Client: The target is a DUF2147 domain-containing protein from Rhodobacterales: MNKLFVGAVALMIAGPAFANEPYGIWRTITDDTGAHLLVDIHPCQNAEEKLCSTVTEVVNSDNPAAQELIGRAIFWDMEIVEENRWENGTVYDVLTDTNYDARVTLGKTAIRVEGCVSGFCDGQNWKRPE

The starting design is an 85-residue minibinder: SEEEDRRRMGRVIKFAFKVAKYLPKAKAKEYLERFMKVKTAEEALEILREIVRRYMSRGGARRPKKPIPREIYEEAAEILDELGQ

Backbone model:
């Protein structure tokens, strides 16, 4: 009997299952003009336990106003409140030029980014590119 | 009931997110900020009636930022008929 095989340890240490995580590049929904954003979700610079986001690219648009979004935050200062759910931060909506209380929920295939008004929330599902 | 009032309020506010896309930015912001302060479904409905009167009615309505789709008109009518009596 091989101790290496009792190292079914190799089965037990086959590495953690790859878990969903919020970090990295996400794709917003495509708007009426055919454009969308790529957004990097990352730890906040001065509060690494909090979740932030930054526009990295505007896809399929030459509109100068849209290009100005590059480098801007979409949501920020999000606090984890339970597994895969962040609250108590802020999200900016370009279409209404309005900040909302934010709610972010990481699912299996998408991350849902919502603005809330009087406790009622709506938003978009962002997906990994491609 | 309080539960029913919350349900009605939620229906109005979620619709407000949809219609806000068709309003001028400054007005959308003003209306959404007013919705942030409502405490009852009736207060939310009063704001919706104003939006409909100004942006979705014939004869002197203000211009939306872009044409409002037929389905948005239909949903507004449903909400006002079912909740606004």
């Amino acid at each position: 009997m091989n101790k290496l095989f009792v190292g079914a340890v190799a089965l037990m240490i086959a590495g953690p299952a790859f878990a969903n995580e919020p970090y990295g590049i996400w794709r917003t929904i495509t708007d009426d003009t055919g454009a969308h954003l790529l957004v990097d979700i990352h730890p906040c610079q001065n509060a690494e336990e909090k979740l932030c986001s930054t526009v990295t690219e505007v896809v399929n648009s030459d509109n100068p106003a849209a290009q100005e979004l590059i480098g801007r935050a979409i949501f920020w200062d999000m606090e984890i409140v339970e597994e895969n759910r962040w609250e108590n931060g802020t999200v900016y909506d370009v279409l209404t030029d309005t900040n909302y209380d934010a709610r972010v929920t990481l699912g299996k295939t998408a991350i849902r980014v919502e603005g809330c008004v009087s406790g009622f929330c709506d938003g978009q599902n962002w997906k990994r590119p491609e | 009931s309080e539960e029913e009032d919350r349900r009605r309020m939620g229906r109005v506010i979620k619709f407000a997110f949809k219609v806000a896309k068709y309003l001028p930015k400054a007005k959308a912001k003003e209306y959404l900020e007013r919705f942030m302060k409502v405490k009852t479904a009736e207060e939310a409905l009063e704001i919706l009636r104003e939006i409909v009167r100004r942006y979705m009615s014939r004869g002197g309505a203000r211009r939306p930022k872009k044409p409002i789709p037929r389905e948005i008109y239909e949903e507004a009518a449903e909400i006002l008929d079912e909740l606004g009596q």

Where do they meet?

Consultant: Mainly on the target's strands and loops at Val94 to Tyr100 and Cys116 to Asp122. The binder's first helix lays Arg6, Met9 and Ile13 against target Phe120, and Phe17 against target Tyr100, Cys116, Val117 and Asp122. Its second helix reaches from target Val94 to Ser118, and a binder loop meets target Leu95 and Asp32. Every structure and outcome here is a computed view of the interface, not a laboratory measurement.

Client: In the first round, is the binder's Lys18 to Arg variant worse at binding than the starting design?

Consultant: No, they're predicted to be comparable. Neither side chain makes steady contact with the target from this first-helix position, and the charge is unchanged. The starting design remains the parent sequence, meaning the best so far.

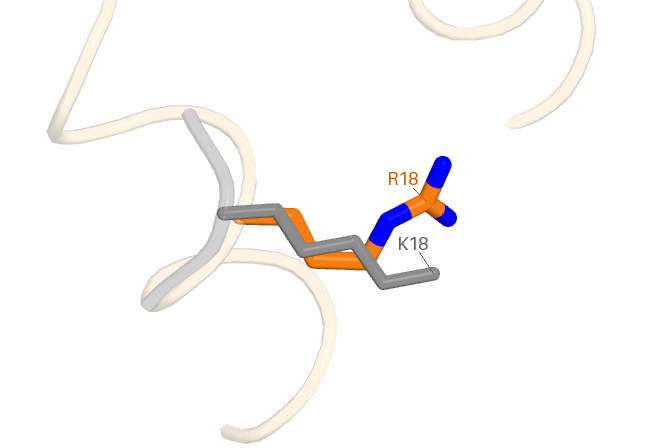
Binder Lys18 to Arg, with the old side chain gray and the new one orange; target residues, blue in close-ups, are too distant to appear here. Each close-up shows one of several predicted models, with close polar atoms joined by dashes; the text goes by what most predictions agree on, which may be fewer bonds.

Client: Is Phe35 to Met harmful or helpful?

Consultant: Very harmful, the prediction suggests. Phe35, in the second helix, hydrogen bonds through its backbone to target Ser118, whereas the variant has no reliable placement on the target. Methionine offers the same backbone, so the ring may matter for supporting the helix.

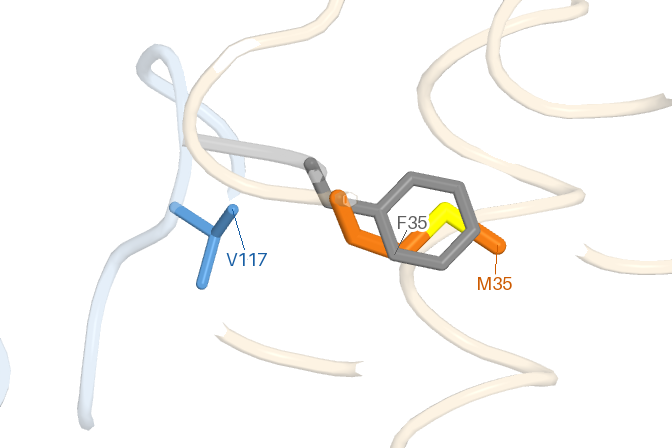
Binder Phe35 to Met, with target Val117.

Client: Does Lys37 to Leu improve binding to the target?

Consultant: No, it makes predicted binding much worse. This second-helix lysine only grazes target Ser118, and leucine has no lasting contact. So small a difference doesn't explain the loss.

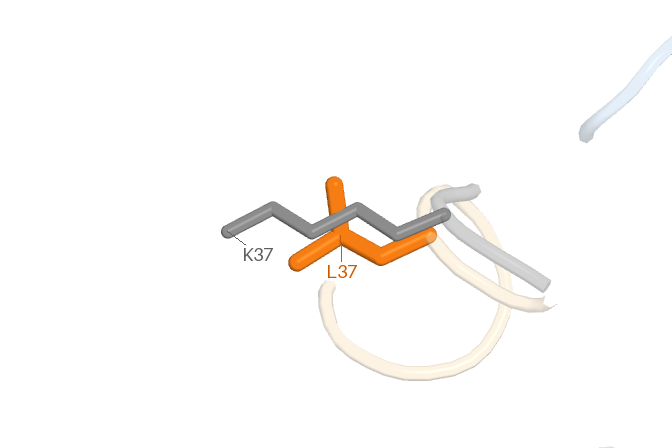
Binder Lys37 to Leu, with no target residue near enough to show.

Client: Does the Val38 to Leu variant retain less affinity than the parent sequence?

Consultant: Yes, it is expected to retain far less. Both residues merely brush target Ser118 from the loop after the second helix. The longer leucine might fit that loop poorly, but the contacts don't settle it.

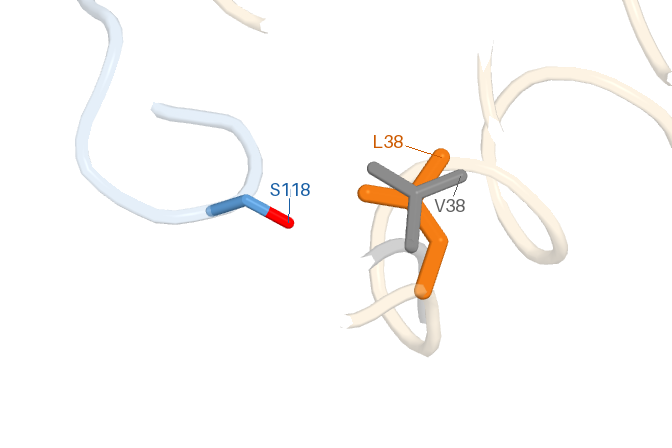
Binder Val38 to Leu, with target Ser118.

Client: Is the Leu32 to Gln variant worse at binding than the parent sequence?

Consultant: Yes, far worse as modelled. Leu32 rests against target Thr96 and Tyr100 from the second helix, and with glutamine no convincing complex emerges. A polar amide is probably a poor cover for the threonine methyl and tyrosine ring.

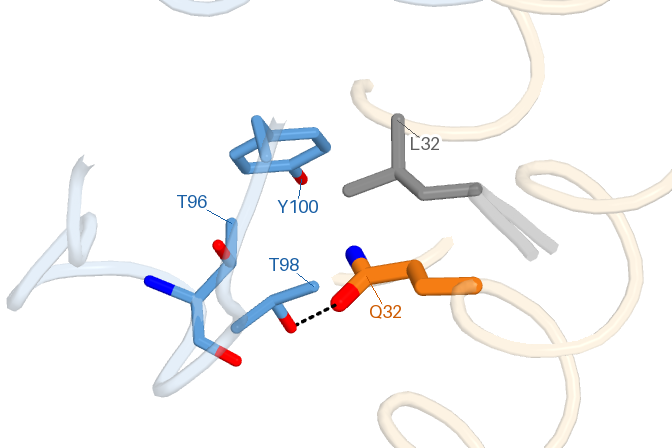
Binder Leu32 to Gln, with target Thr96, Thr98 and Tyr100.

Client: Is Ile13 to Tyr harmful or helpful?

Consultant: Severely harmful, by the prediction. Ile13, in the first helix, nestles against target Val117 and Phe120, while tyrosine leaves the binder's placement uncertain. Its large ring and hydroxyl may not fit that nonpolar space. The parent sequence is still the starting design.

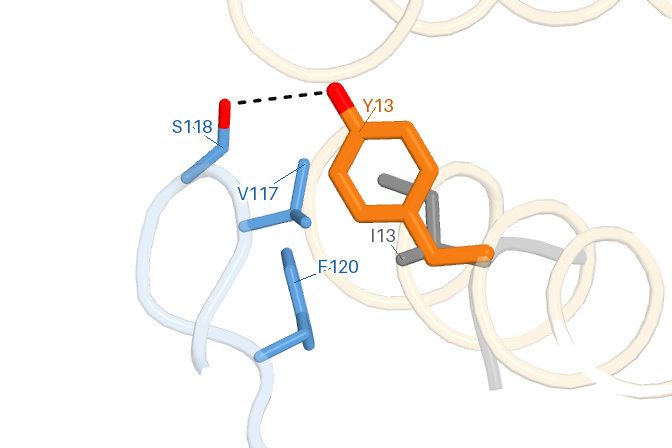
Binder Ile13 to Tyr, with target Val117, Ser118 and Phe120.

Client: Does Lys65 to Arg improve binding to the target?

Consultant: Yes, predicted binding improves, and Arg65 joins the parent sequence. Both residues hydrogen bond from a binder loop to the backbone of target Leu95. Arginine's guanidinium group may offer that backbone better bonding geometry, though the unchanged contact doesn't establish this.

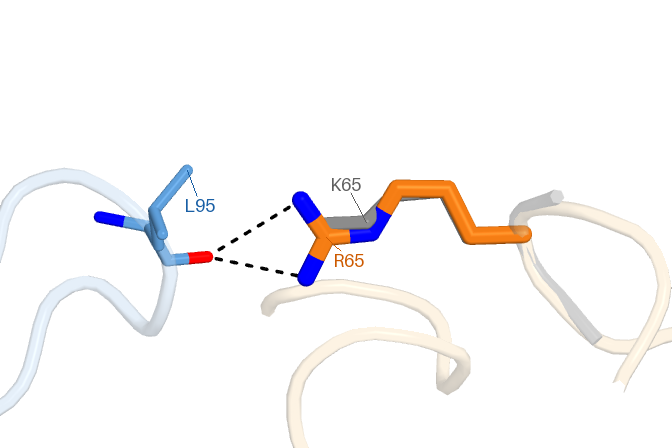
Binder Lys65 to Arg, with target Leu95.

Client: Does the Lys29 to Arg variant retain less affinity than this new parent sequence?

Consultant: Yes, it is computed to retain less, so lysine stays. In the parent sequence, Lys29 in the second helix makes a salt bridge with target Asp97 and a hydrogen bond to its backbone. Arginine keeps only the salt bridge, suggesting that lysine's fit matters beyond its charge.

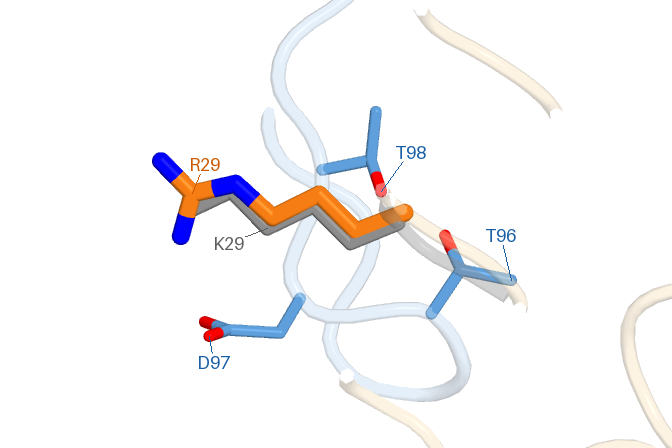
Binder Lys29 to Arg, with target Thr96, Asp97 and Thr98.

Client: In the next round, is the Lys14 to Leu variant worse at binding than the parent sequence?

Consultant: No, it's predicted to be better, and the substitution is carried forward. Lys14, in the first helix, only skims target Phe120 and Cys121, but leucine settles against Phe120. It probably extends the nonpolar surface around that ring.

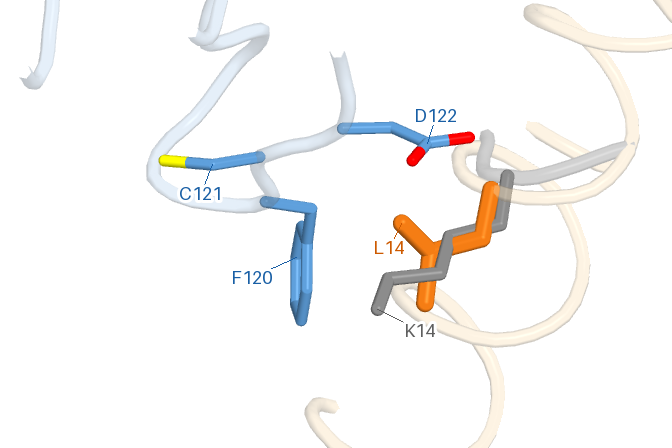
Binder Lys14 to Leu, with target Phe120, Cys121 and Asp122.

Client: Is Met36 to Gln harmful or helpful?

Consultant: Harmful, going by the prediction. Met36 lies against target Tyr100 and Val117 from the second helix. Glutamine keeps Val117 and makes a backbone hydrogen bond to target Ser118, but loses Tyr100. Binder Lys25 also stops packing against target Thr96 and Asp97, and binder Lys29 loses its salt bridge to Asp97. The tyrosine seems to prefer a nonpolar neighbor, and methionine stays.

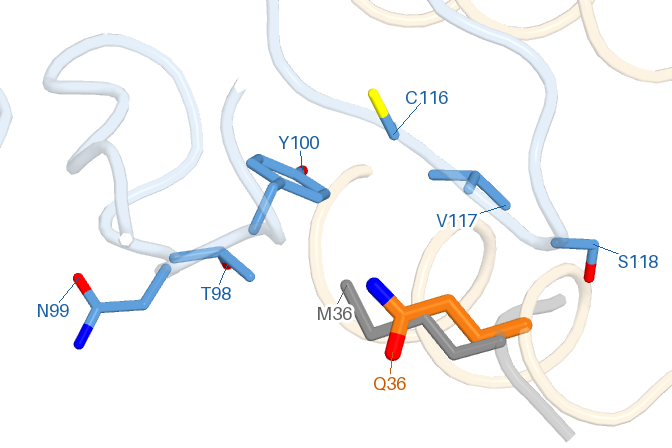
Binder Met36 to Gln, with target residues including Tyr100, Val117 and Ser118.

Client: Does Arg62 to Lys improve binding to the target?

Consultant: No, it's roughly neutral as modelled, and isn't kept. Neither residue steadily engages the target from this loop position, and both are positively charged.

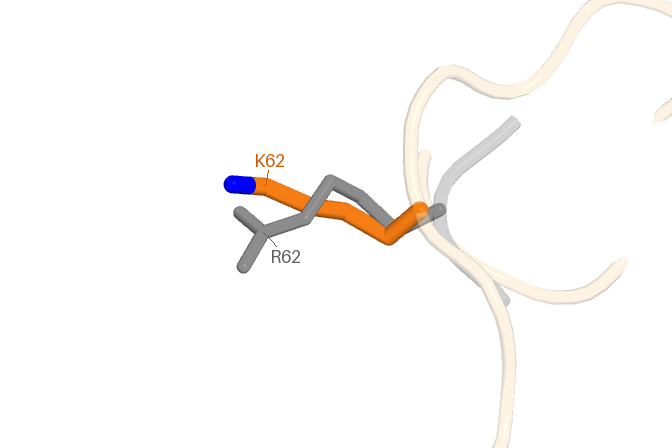
Binder Arg62 to Lys, with no target residue close enough to appear.

Client: With Arg65 and Leu14 now present, does the Phe35 to Met variant retain less affinity than the parent sequence?

Consultant: Yes, far less in the prediction. Phe35 again has its backbone bond to target Ser118, and methionine again leaves no trustworthy bound arrangement. The gains elsewhere apparently can't make up for the ring.

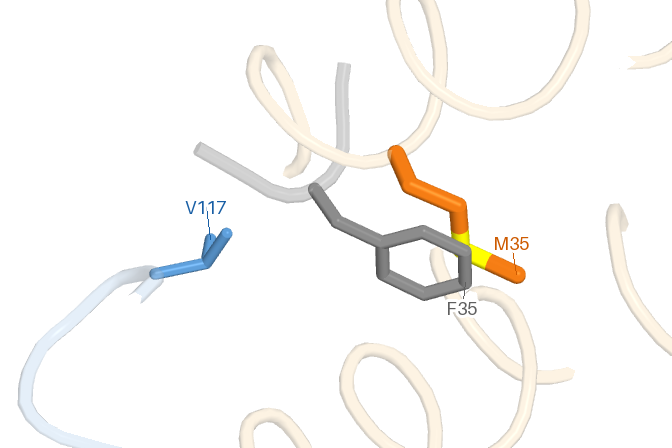
Binder Phe35 to Met in the updated parent sequence, with target Val117.

Client: Is the Ala20 to Val variant worse at binding than the parent sequence?

Consultant: No, their predicted binding is comparable, so alanine stays. Both make only glancing contact with target Thr96 from the first helix. Binder Arg65 loses its hydrogen bond to target Leu95 without evident cost, which cautions against crediting that bond too heavily.

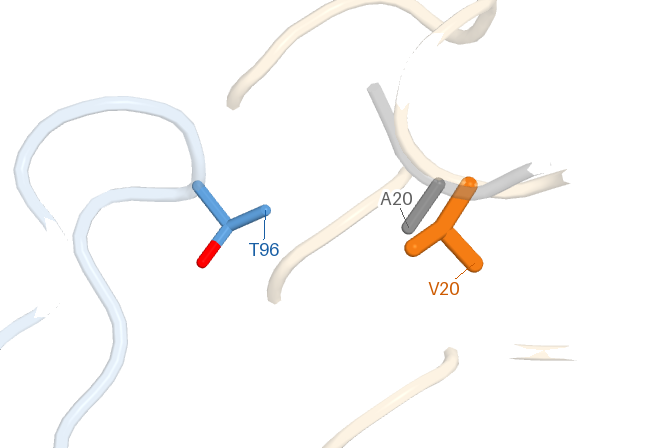
Binder Ala20 to Val, with target Thr96.

Client: Is Val38 to Thr harmful or helpful?

Consultant: Neither, the prediction suggests, and valine stays. The faint contact with target Ser118 persists, although binder Phe35 loses its backbone bond to that serine. Threonine shares valine's size and branching, unlike leucine, so shape may count for more than polarity in this loop.

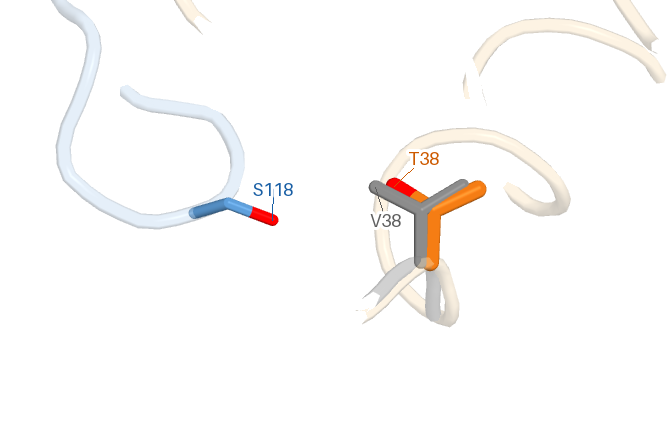
Binder Val38 to Thr, with target Ser118.

Client: Does Leu32 to Met improve binding to the target?

Consultant: Yes, modelled binding improves, and Met32 enters the parent sequence. Leucine lies against target Thr96 and Tyr100, while methionine keeps only Tyr100. The salt bridge from binder Lys29 to target Asp97 also goes, as does the bond from binder Phe35 to target Ser118. Those losses don't explain a gain. Perhaps methionine, flexible like glutamine but nonpolar like leucine, adapts better to the tyrosine ring.

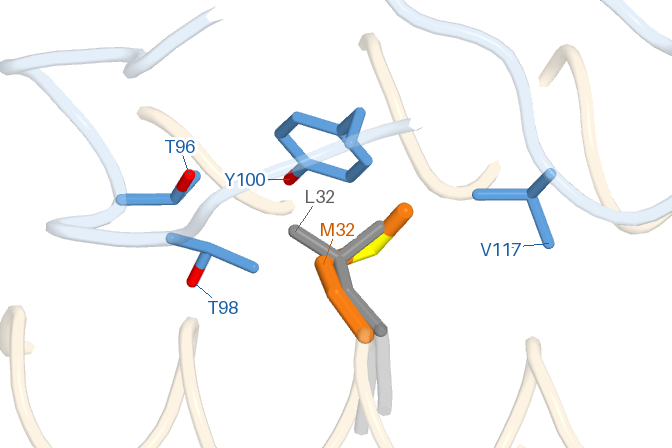
Binder Leu32 to Met, with target Thr96, Thr98, Tyr100 and Val117.

Client: Does the Met36 to Glu variant retain less affinity than the parent sequence?

Consultant: Yes, it is expected to retain less, so the substitution is dropped. Glutamate keeps target Val117 and hydrogen bonds with target Ser118, and binder Phe35 regains its bond to that serine. However, glutamate loses target Tyr100 and puts negative charge near target Asp101, while binder Lys29 loses its bond to the backbone of target Asp97. As with glutamine, added hydrogen bonding seems not to repay the lost nonpolar contact, and repulsion may add to the cost.

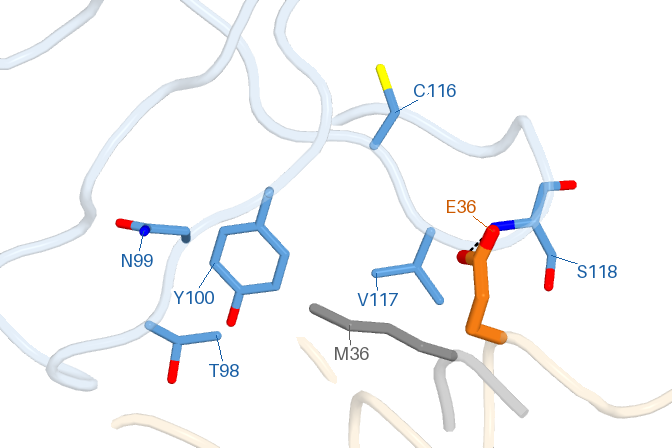
Binder Met36 to Glu, with target residues including Tyr100, Val117 and Ser118.

Client: Is the Phe35 to Lys variant worse at binding than the parent sequence?

Consultant: Yes, it's predicted to be much worse. Phe35 now only brushes target Val117 and Ser118, as does lysine, though binder Phe17 loses its contact with target Cys116. Since methionine also fares badly, the ring may brace the binder's own structure, which the target contacts alone can't show.

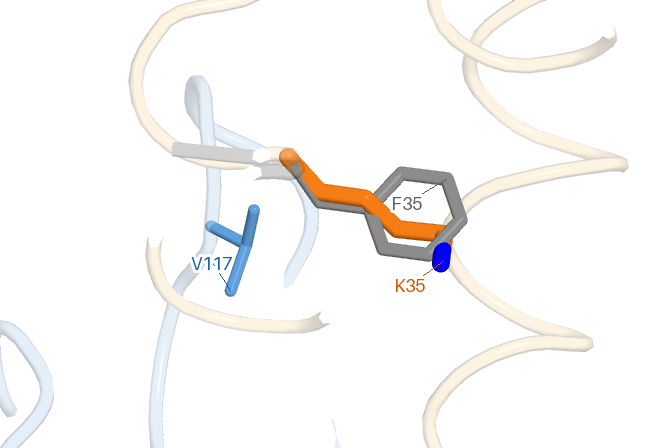
Binder Phe35 to Lys, with target Val117.

Client: Which design comes out best overall?

Consultant: The one combining Lys65 to Arg, Lys14 to Leu and Leu32 to Met. It is predicted to bind far better than the start, and its interface is modelled with confidence. Its sequence is: SEEEDRRRMGRVILFAFKVAKYLPKAKAKEYMERFMKVKTAEEALEILREIVRRYMSRGGARRPRKPIPREIYEEAAEILDELGQ

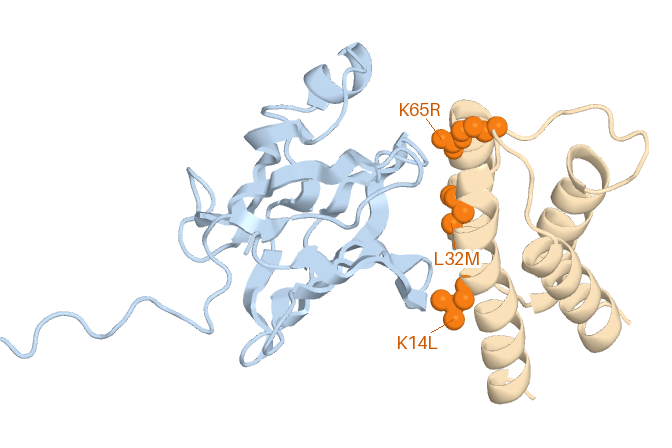
The whole final complex, with the target pale blue, the binder pale orange and the side chains that differ from the start as orange spheres.

Client: So what does this target want from a binder?

Consultant: The predictions favor nonpolar cover for target Phe120, Val117 and Tyr100. Binder Arg6, Met9, Ile13 and Leu14 gather around the phenylalanine, while binder Phe17, Met32 and Met36 cover the tyrosine, with Ile13, Phe17 and Met36 also reaching the valine.

Around that patch they favor long, positively charged hydrogen bond donors. Binder Arg6, Lys25, Lys29 and Arg65 bond to the target backbone at Ser118, Val94, Asp97 and Leu95 respectively, and binder Lys66 pairs with target Asp32. Lysine and arginine aren't always interchangeable, since position 29 prefers the former and 65 the latter. The roles of binder positions 6, 9, 17, 25 and 66 rest on modelled contacts alone.

The predictions also favor keeping binder Phe35, Lys37 and a small branched residue at 38, however little they touch the target. The binder substitutions they disfavor are glutamine at 32 or 36, glutamate at 36, bulky tyrosine at 13, leucine at 37 or 38, and methionine or lysine in place of the ring at 35.